# Nanobody mutations at the interface with a toluene tolerance protein

The target is a toluene tolerance protein from Pseudomonadota.

Target sequence: MALPLGAAAQQASGTVPGPAPQELIEESAQAMLEALDADREAYQKDAAKVRALVDRVLLPHFDTDYSAMLVLGKHWRTASPEQRKRFVEAFYQSLLSKYGAALASFTGENLTMLPFRGDLASGRATVRTEVTTSDGTRVPVNYSMRATQDGWKAWDVTIEGISYVKNFRTDFGAEIDQRGLDAVIERLESESGAAGEAGDAAAG

Starting nanobody sequence: QLQLVESGGGLVQAGGSMRLSCAASRNVLFSDLGWHRQAPGKQRELVAKILFFEISYADSVKGRFTISRDNTKNTVYLQMNSLKVEDTAVYYCAATRGVSLAEYWGQGTQVTVSS

All structures here are computed, and each binding outcome is a prediction from a modeled interface rather than a measurement.

## 1. Asn27→Tyr + Arg97→Lys + Gly98→Gln + Val99→Phe

This nanobody variant is predicted to bind far worse than the starting design. In the start, CDR3 residue Val99 nestles among target Phe91, Leu95, Tyr99, Phe168 and Phe172. Binder Arg97 forms a salt bridge with target Asp171, and Asn27 in CDR1 rests on target Ile162. The variant has no reliable pose, so crowding by the larger side chains at 98 and 99 is only a possible explanation.

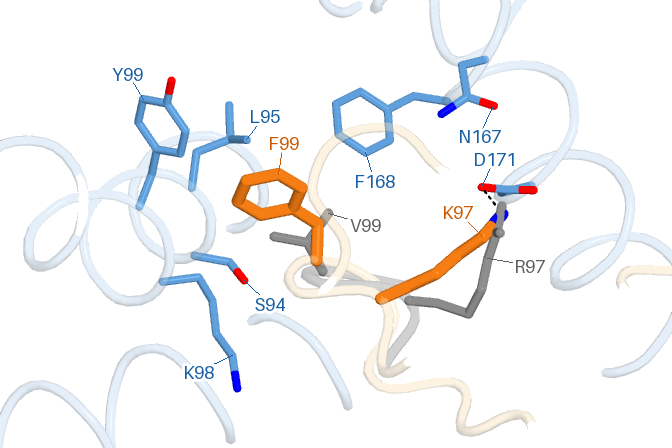
Val99→Phe and Arg97→Lys, with old side chains in gray, new ones in orange, and target residues including Leu95, Phe168 and Asp171 in blue. Throughout, dashed lines are the polar contacts of just the one model drawn; a bond that most other predictions lack is treated as absent in the text.

## 2. Gly98→Glu + Val99→Ile

The pair underperforms the starting design in silico. Binder Gly98 originally just brushes target Lys98 and Tyr99. Glutamate adds bulk and charge there, while isoleucine enlarges the neighboring valine within its aromatic surroundings. Space may be tight, but the modeled placement is too uncertain to show it.

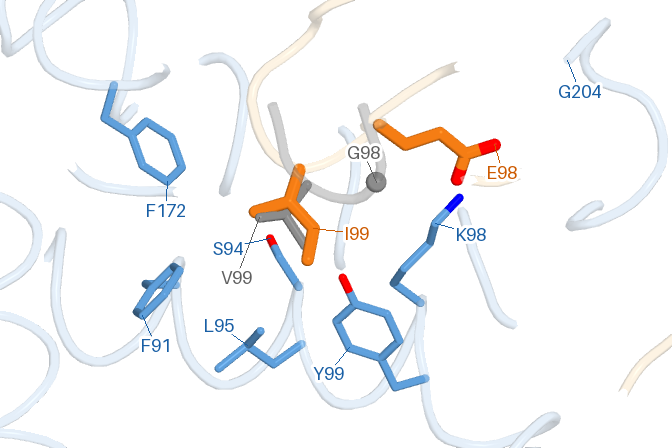
Val99→Ile and Gly98→Glu beside target Phe91, Leu95, Lys98, Tyr99 and Phe172.

## 3. Arg26→His + Phe30→Gln + Glu54→Asn + Gly98→Gln

Predicted binding is far worse, and the start remains the current lead. There, binder Phe30 lies against target Ile162, Tyr164, Asn167 and Phe168, and binder Arg26 pairs with target Asp171. Glutamine is a poor substitute for a hydrophobic ring, and histidine is mostly uncharged, so both interactions could suffer. Binder positions 54 and 98 have little contact to lose. No dependable pose emerges to test these ideas.

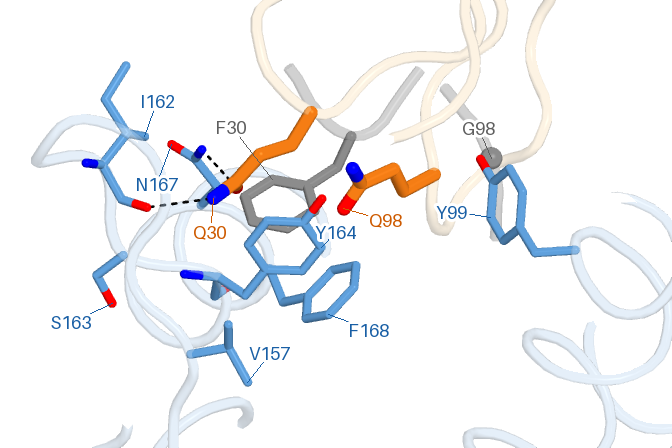
Phe30→Gln and Gly98→Gln with target Tyr99, Ile162, Tyr164 and Phe168.

## 4. Phe52→Tyr + Thr96→Val

The variant is predicted to bind worse than the current lead. Phe52 in CDR2 sits among target Tyr99, Ala102 and Ile159, whereas binder Thr96 has no lasting contact with the target. A hydroxyl may be unwelcome in that largely nonpolar spot, or valine may reshape CDR3. Without a reliable pose, the cause stays open.

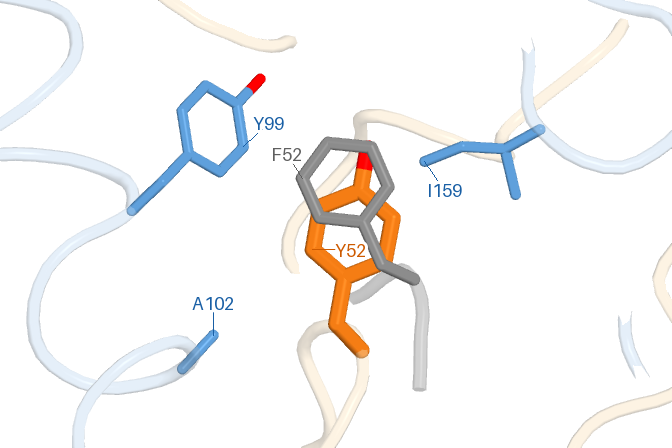
Phe52→Tyr near target Tyr99, Ala102 and Ile159.

## 5. Glu54→Leu + Arg97→Asn

This pair outperforms the starting design in silico and becomes the current lead. Binder Glu54 only grazes target Ala101 and Ala102, but leucine settles against them. Their methyl groups offer nothing to a carboxylate, so a hydrophobic partner plausibly suits them better. Binder Asn97 gives up the salt bridge to target Asp171 and hardly reaches target Lys98. That bridge appears dispensable here, although neither mutation is tested alone.

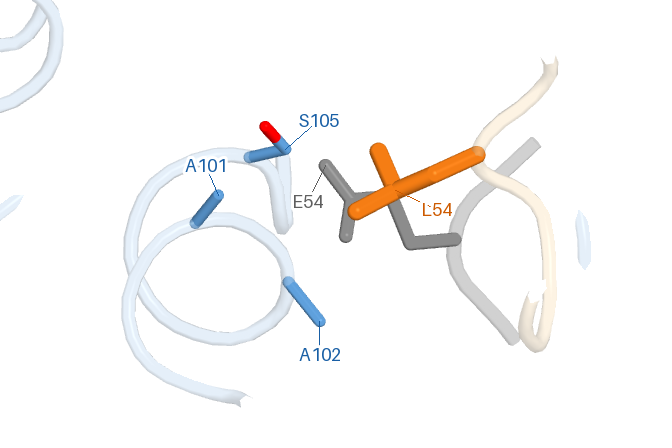
Glu54→Leu beside target Ala101, Ala102 and Ser105.

## 6. Phe30→Met + Phe53→Lys + Leu54→Trp + Leu101→Lys

Together these mutations underperform the current lead in silico. The pose shifts, with binder Met30 and Trp54 still covering much the same surfaces as their predecessors. Binder Lys53 loses the ring's packing against target Phe106. Binder Lys101 gains a salt bridge to target Glu191 but also brings its positive charge close to target Arg187, which may cancel the benefit.

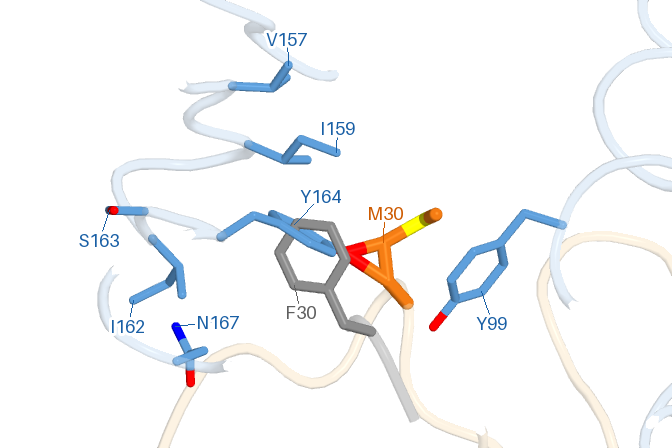
Phe30→Met among target Tyr99, Ile159, Ile162 and Tyr164.

## 7. Leu51→Phe + Leu54→Glu + Asn97→Ser + Ala102→Lys

Far worse binding is predicted for this combination. It returns a charge to the binder position facing target Ala101 and Ala102, and enlarges binder Leu51, which leans on target Tyr99. The two mutated CDR3 residues have little or no target contact in the lead. The CDR2 mutations are therefore reasonable suspects, but the variant cannot be placed with confidence.

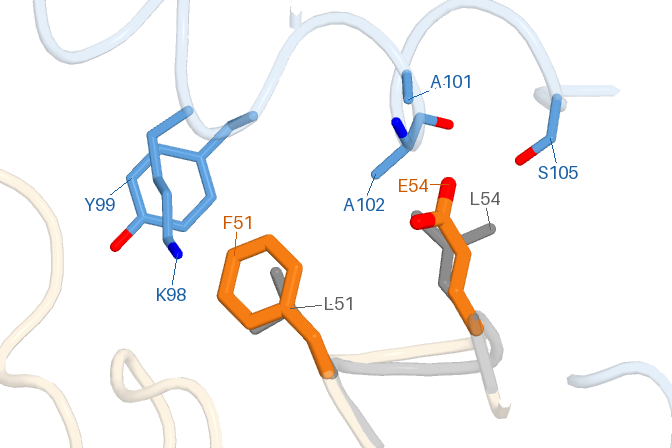
Leu54→Glu and Leu51→Phe with target Lys98, Tyr99, Ala101 and Ala102.

## 8. Phe30→Val + Phe52→Trp

In silico, the variant underperforms the current lead by a wide margin. Binder Val30 keeps neither phenylalanine's packing nor its backbone hydrogen bond to target Tyr99. The nanobody shifts, and its Trp52 reaches target Tyr164 and hydrogen-bonds to it, while its Leu29 leaves target Ile159. The new tryptophan contacts apparently cannot make up for what CDR1 loses.

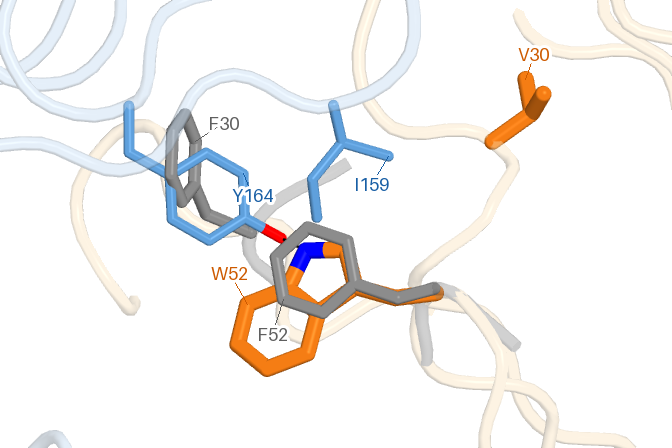
Phe30→Val and Phe52→Trp near target Ile159 and Tyr164, with the old binder laid onto the new pose.

## 9. Phe30→Ser + Phe53→Ile

This variant is predicted to bind far worse. Serine is probably too small and polar to replace binder Phe30 against target Ile159, Ile162 and Tyr164. Isoleucine also removes the ring that meets target Ser105 and Phe106. The result fits a need for bulk at binder position 30, though there is no trustworthy pose to confirm it.

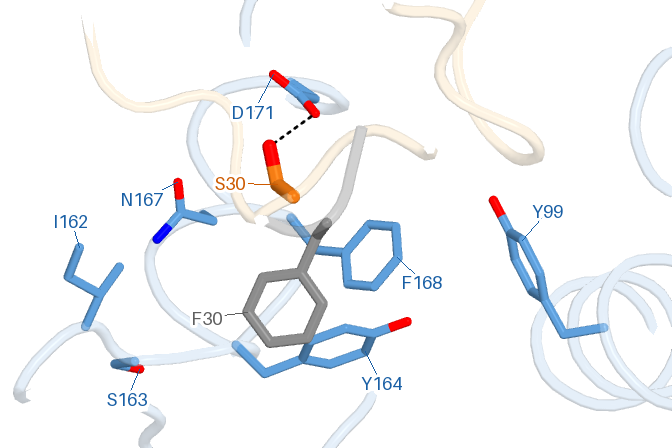
Phe30→Ser with target Tyr99, Ile162, Tyr164 and Asn167.

## 10. Val99→Ser + Leu101→Ser

The double serine variant is predicted to bind better, and both mutations carry forward into the current lead. Binder Ser99 gives up some of valine's packing but stays against target Phe168 and Phe172 and keeps its backbone bond to target Arg187. It also hydrogen-bonds to target Asp171, which binder Ser100 releases.

Binder Leu101 lies among charged target residues: Glu175, Arg179 and Arg187. Serine instead hydrogen-bonds to target Lys98 and Glu191, suggesting that this charged region is better matched by a small polar side chain.

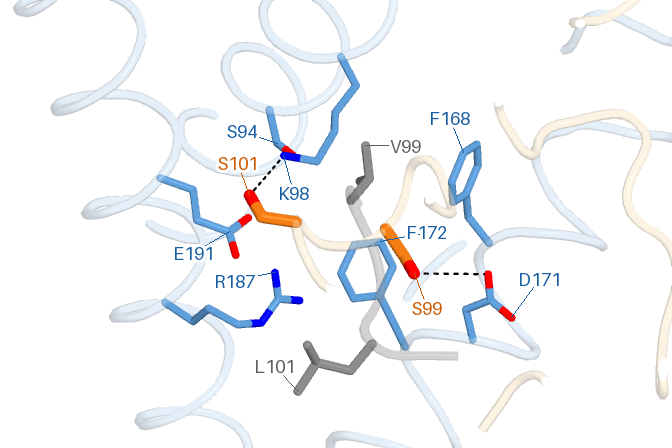
Val99→Ser and Leu101→Ser with target Lys98, Phe168, Asp171, Arg187 and Glu191.

## 11. Val28→Ile + Phe52→Leu + Leu54→Ser + Ser99→Ala

Against the new lead, this set underperforms in silico. Binder Leu52 holds target Tyr99 but no longer reaches Ile159, and binder Ala99 lacks the hydroxyl that bonds to target Asp171. Binder Ser54 still touches target Ala102, and position 28 stays off the interface. The salt bridge from framework Arg69 to target Glu160 also disappears. With the losses so scattered, no single mutation can be blamed.

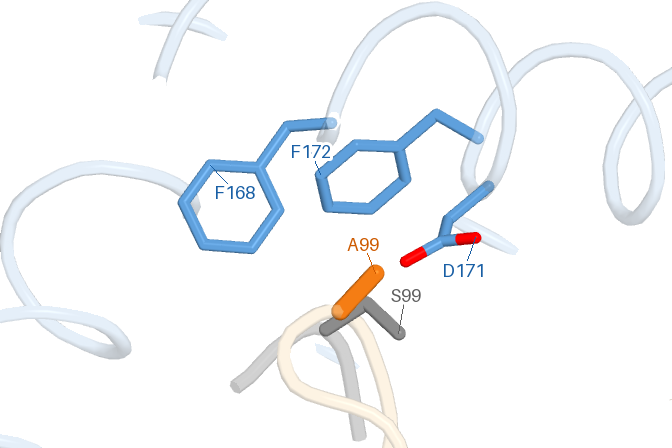
Ser99→Ala beside target Phe168, Asp171 and Phe172.

## 12. Phe53→Leu + Gly98→Met

The prediction is for much worse binding. Binder Leu53 keeps target Val131 and Val139 but covers less surface than phenylalanine. Binder Met98 adds packing against target Lys98 and Tyr99, while binder Arg69 loses its salt bridge and Ser101 its backbone bond to target Glu191. These mixed changes do not explain so large a drop; replacing a flexible glycine may strain CDR3.

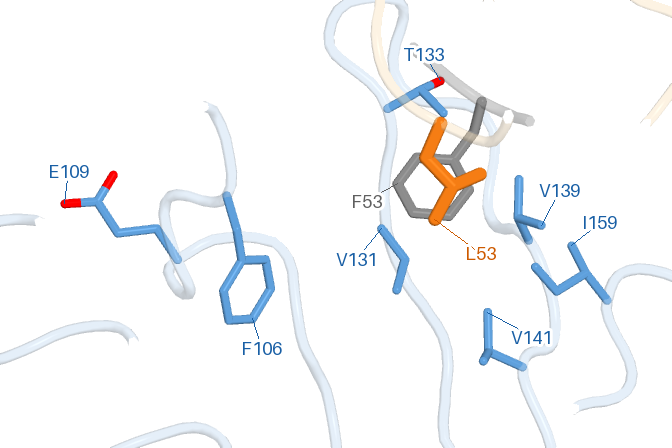
Phe53→Leu among target Phe106, Val131, Thr133, Val139 and Ile159.

## 13. Arg26→Lys + Leu29→Pro + Phe53→Asp + Ser100→Arg

This variant is predicted to bind worse than the current lead. In a shifted pose, binder Lys26 loses arginine's links to target Asn167 and Asp171, although binder Pro29 preserves leucine's contacts. Binder Asp53 retains only target Thr133 from a mostly hydrophobic patch. Binder Arg100 hydrogen-bonds to target Ser97 but sits near the like charge of target Lys98. Poorly placed charges may contribute to the decline.

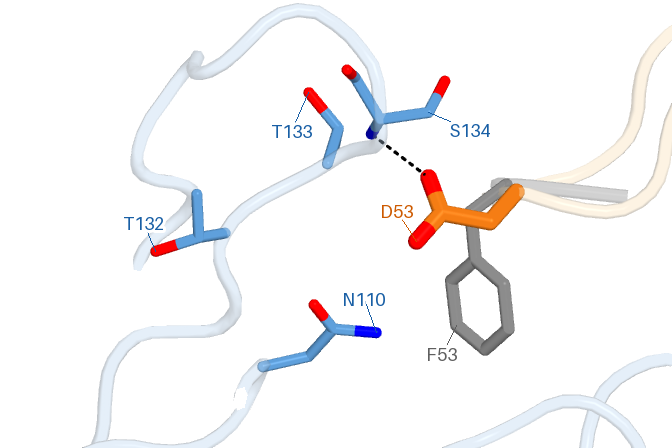
Phe53→Asp near target Asn110, Thr133 and Ser134, with the old binder laid onto the new pose.

## 14. Leu51→Glu + Gly98→Met

The pair underperforms heavily in silico. Glutamate puts a charge where binder Leu51 meets the ring of target Tyr99, and methionine adds a long side chain near that same ring. Either could disturb the fit, but the model yields no convincing pose from which to judge.

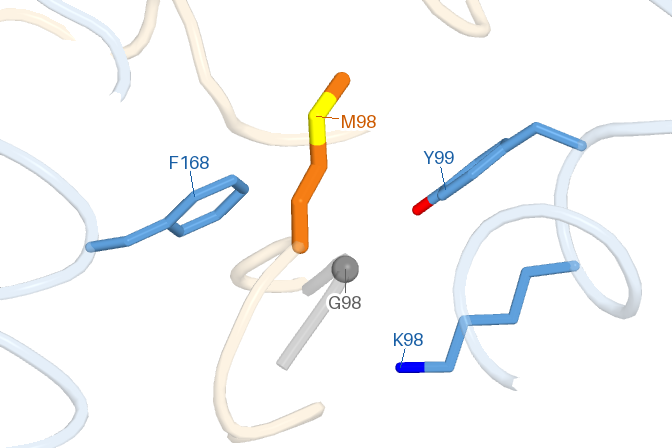
Gly98→Met beside target Lys98, Tyr99 and Phe168.

## 15. Phe52→Leu + Phe53→Leu + Ser99→Ala + Ser100→Thr

Better binding is predicted, and all four mutations enter the current lead. Where binder Ser100 only skims the target, Thr100 presses against target Asp171 and Glu175 and makes a backbone hydrogen bond to Arg187. Binder Ala99 stays against target Phe168 and Phe172, while binder Asn97 takes over the hydrogen bond to Asp171. Binder Gly98 gains a backbone bond to target Lys98, and the CDR2 leucines retain target Tyr99, Val131 and Val139.

A better-seated CDR3 is a plausible reason. All but Ser100→Thr also occur in losing variants, which shows the importance of context without isolating threonine as the cause.

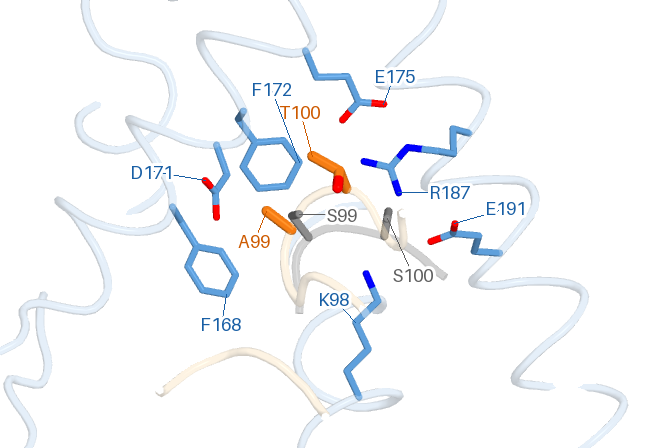
Ser99→Ala and Ser100→Thr with target Phe168, Asp171, Phe172, Glu175 and Arg187.

## 16. Leu53→Phe + Asn97→Thr + Ala99→Ser + Ser101→Gly

The variant underperforms the current lead in silico. Glycine removes the hydrogen bonds from binder Ser101 to target Lys98, Arg187 and Glu191, a likely cost. Binder Ser99 regains a bond to target Asp171 as Thr97 loses it. The restored binder Phe53 touches only target Val139, so the larger ring does not recover its earlier packing.

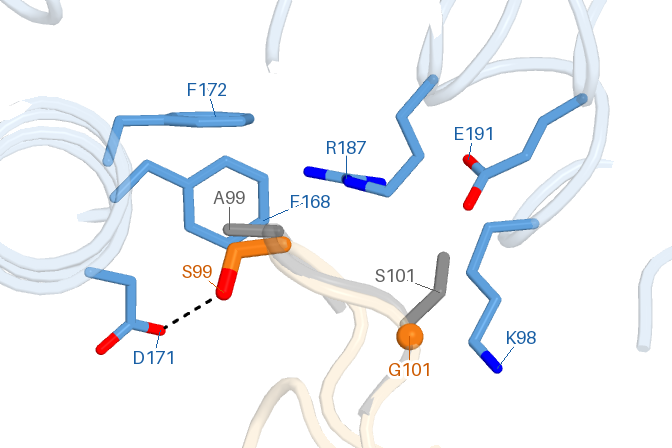
Ala99→Ser and Ser101→Gly near target Lys98, Asp171, Arg187 and Glu191.

## 17. Asn27→Ser + Leu29→Tyr + Leu53→Tyr + Asn97→Arg

This combination is predicted to bind far worse. Binder Ser27 loosens its hold on target Ile162, and binder Tyr53 trades target Val139 for Thr133. Yet binder Tyr29 adds a hydrogen bond to target Glu160, and binder Arg97 restores the salt bridge to target Asp171. The contacts do not account for the size of the loss.

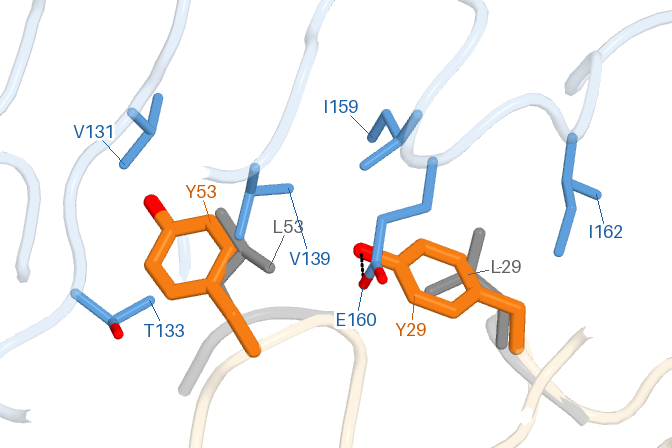
Leu29→Tyr and Leu53→Tyr with target Val131, Thr133, Ile159, Glu160 and Ile162.

## 18. Leu51→Glu + Gly98→Met

Repeated on the current lead, this pair is predicted to bind worse. Binder Glu51 lets go of target Tyr99, while binder Met98 packs against that tyrosine and target Phe168. Backbone hydrogen bonds vanish between binder Phe30 and target Tyr99, and between binder Thr100 and target Arg187. The added packing seems not to repay the disruption nearby.

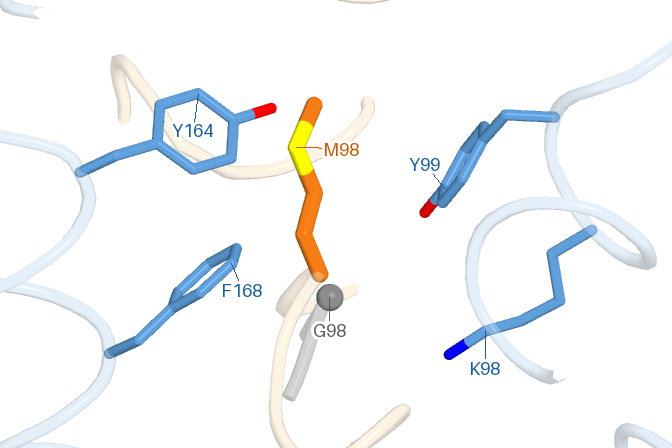
Gly98→Met among target Lys98, Tyr99, Tyr164 and Phe168.

## The final design

Variant 15 is the best overall and is predicted to bind far better than the start, with a confidently modeled interface. It carries Phe52→Leu + Phe53→Leu + Glu54→Leu + Arg97→Asn + Val99→Ala + Ser100→Thr + Leu101→Ser.

Final sequence: QLQLVESGGGLVQAGGSMRLSCAASRNVLFSDLGWHRQAPGKQRELVAKILLLLISYADSVKGRFTISRDNTKNTVYLQMNSLKVEDTAVYYCAATNGATSAEYWGQGTQVTVSS

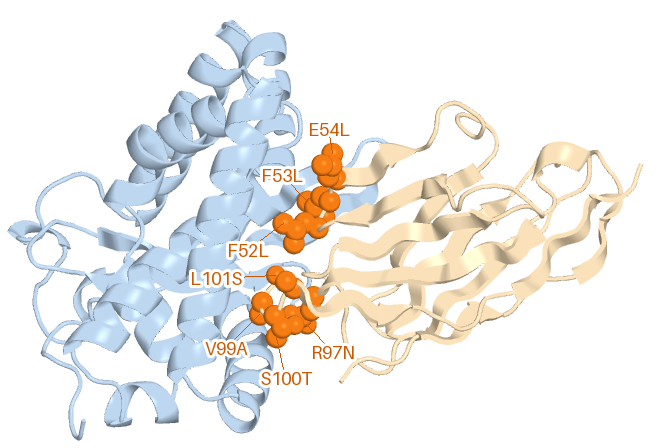
The final complex, with the target in pale blue, the binder in pale orange and side chains that differ from the start as orange spheres.

## What this target wants from a binder

The predictions favor hydrophobic contacts from CDR1 and CDR2. Binder Phe30 lies against target Ile162, Tyr164 and Phe168, with binder Leu29 covering target Ile159 and binder Arg26 pairing with target Asp171. Leucines at binder positions 51 to 54 suit target Tyr99, Val131, Val139, Ala101 and Ala102.

In CDR3, they favor compact, uncharged residues: glycine at 98, alanine at 99 against target Phe168 and Phe172, and polar residues at 97, 100 and 101. Through its side chains and backbone, this loop hydrogen-bonds to target Lys98, Asp171, Arg187 and Glu191.

They disfavor replacing binder Phe30, Leu51 or Gly98, putting tyrosine or tryptophan at 52, going larger than valine at 99, charging positions 53 or 54, and placing positive side chains at 100 or 101. Every variant combines mutations, so these preferences are inferred from patterns across the series.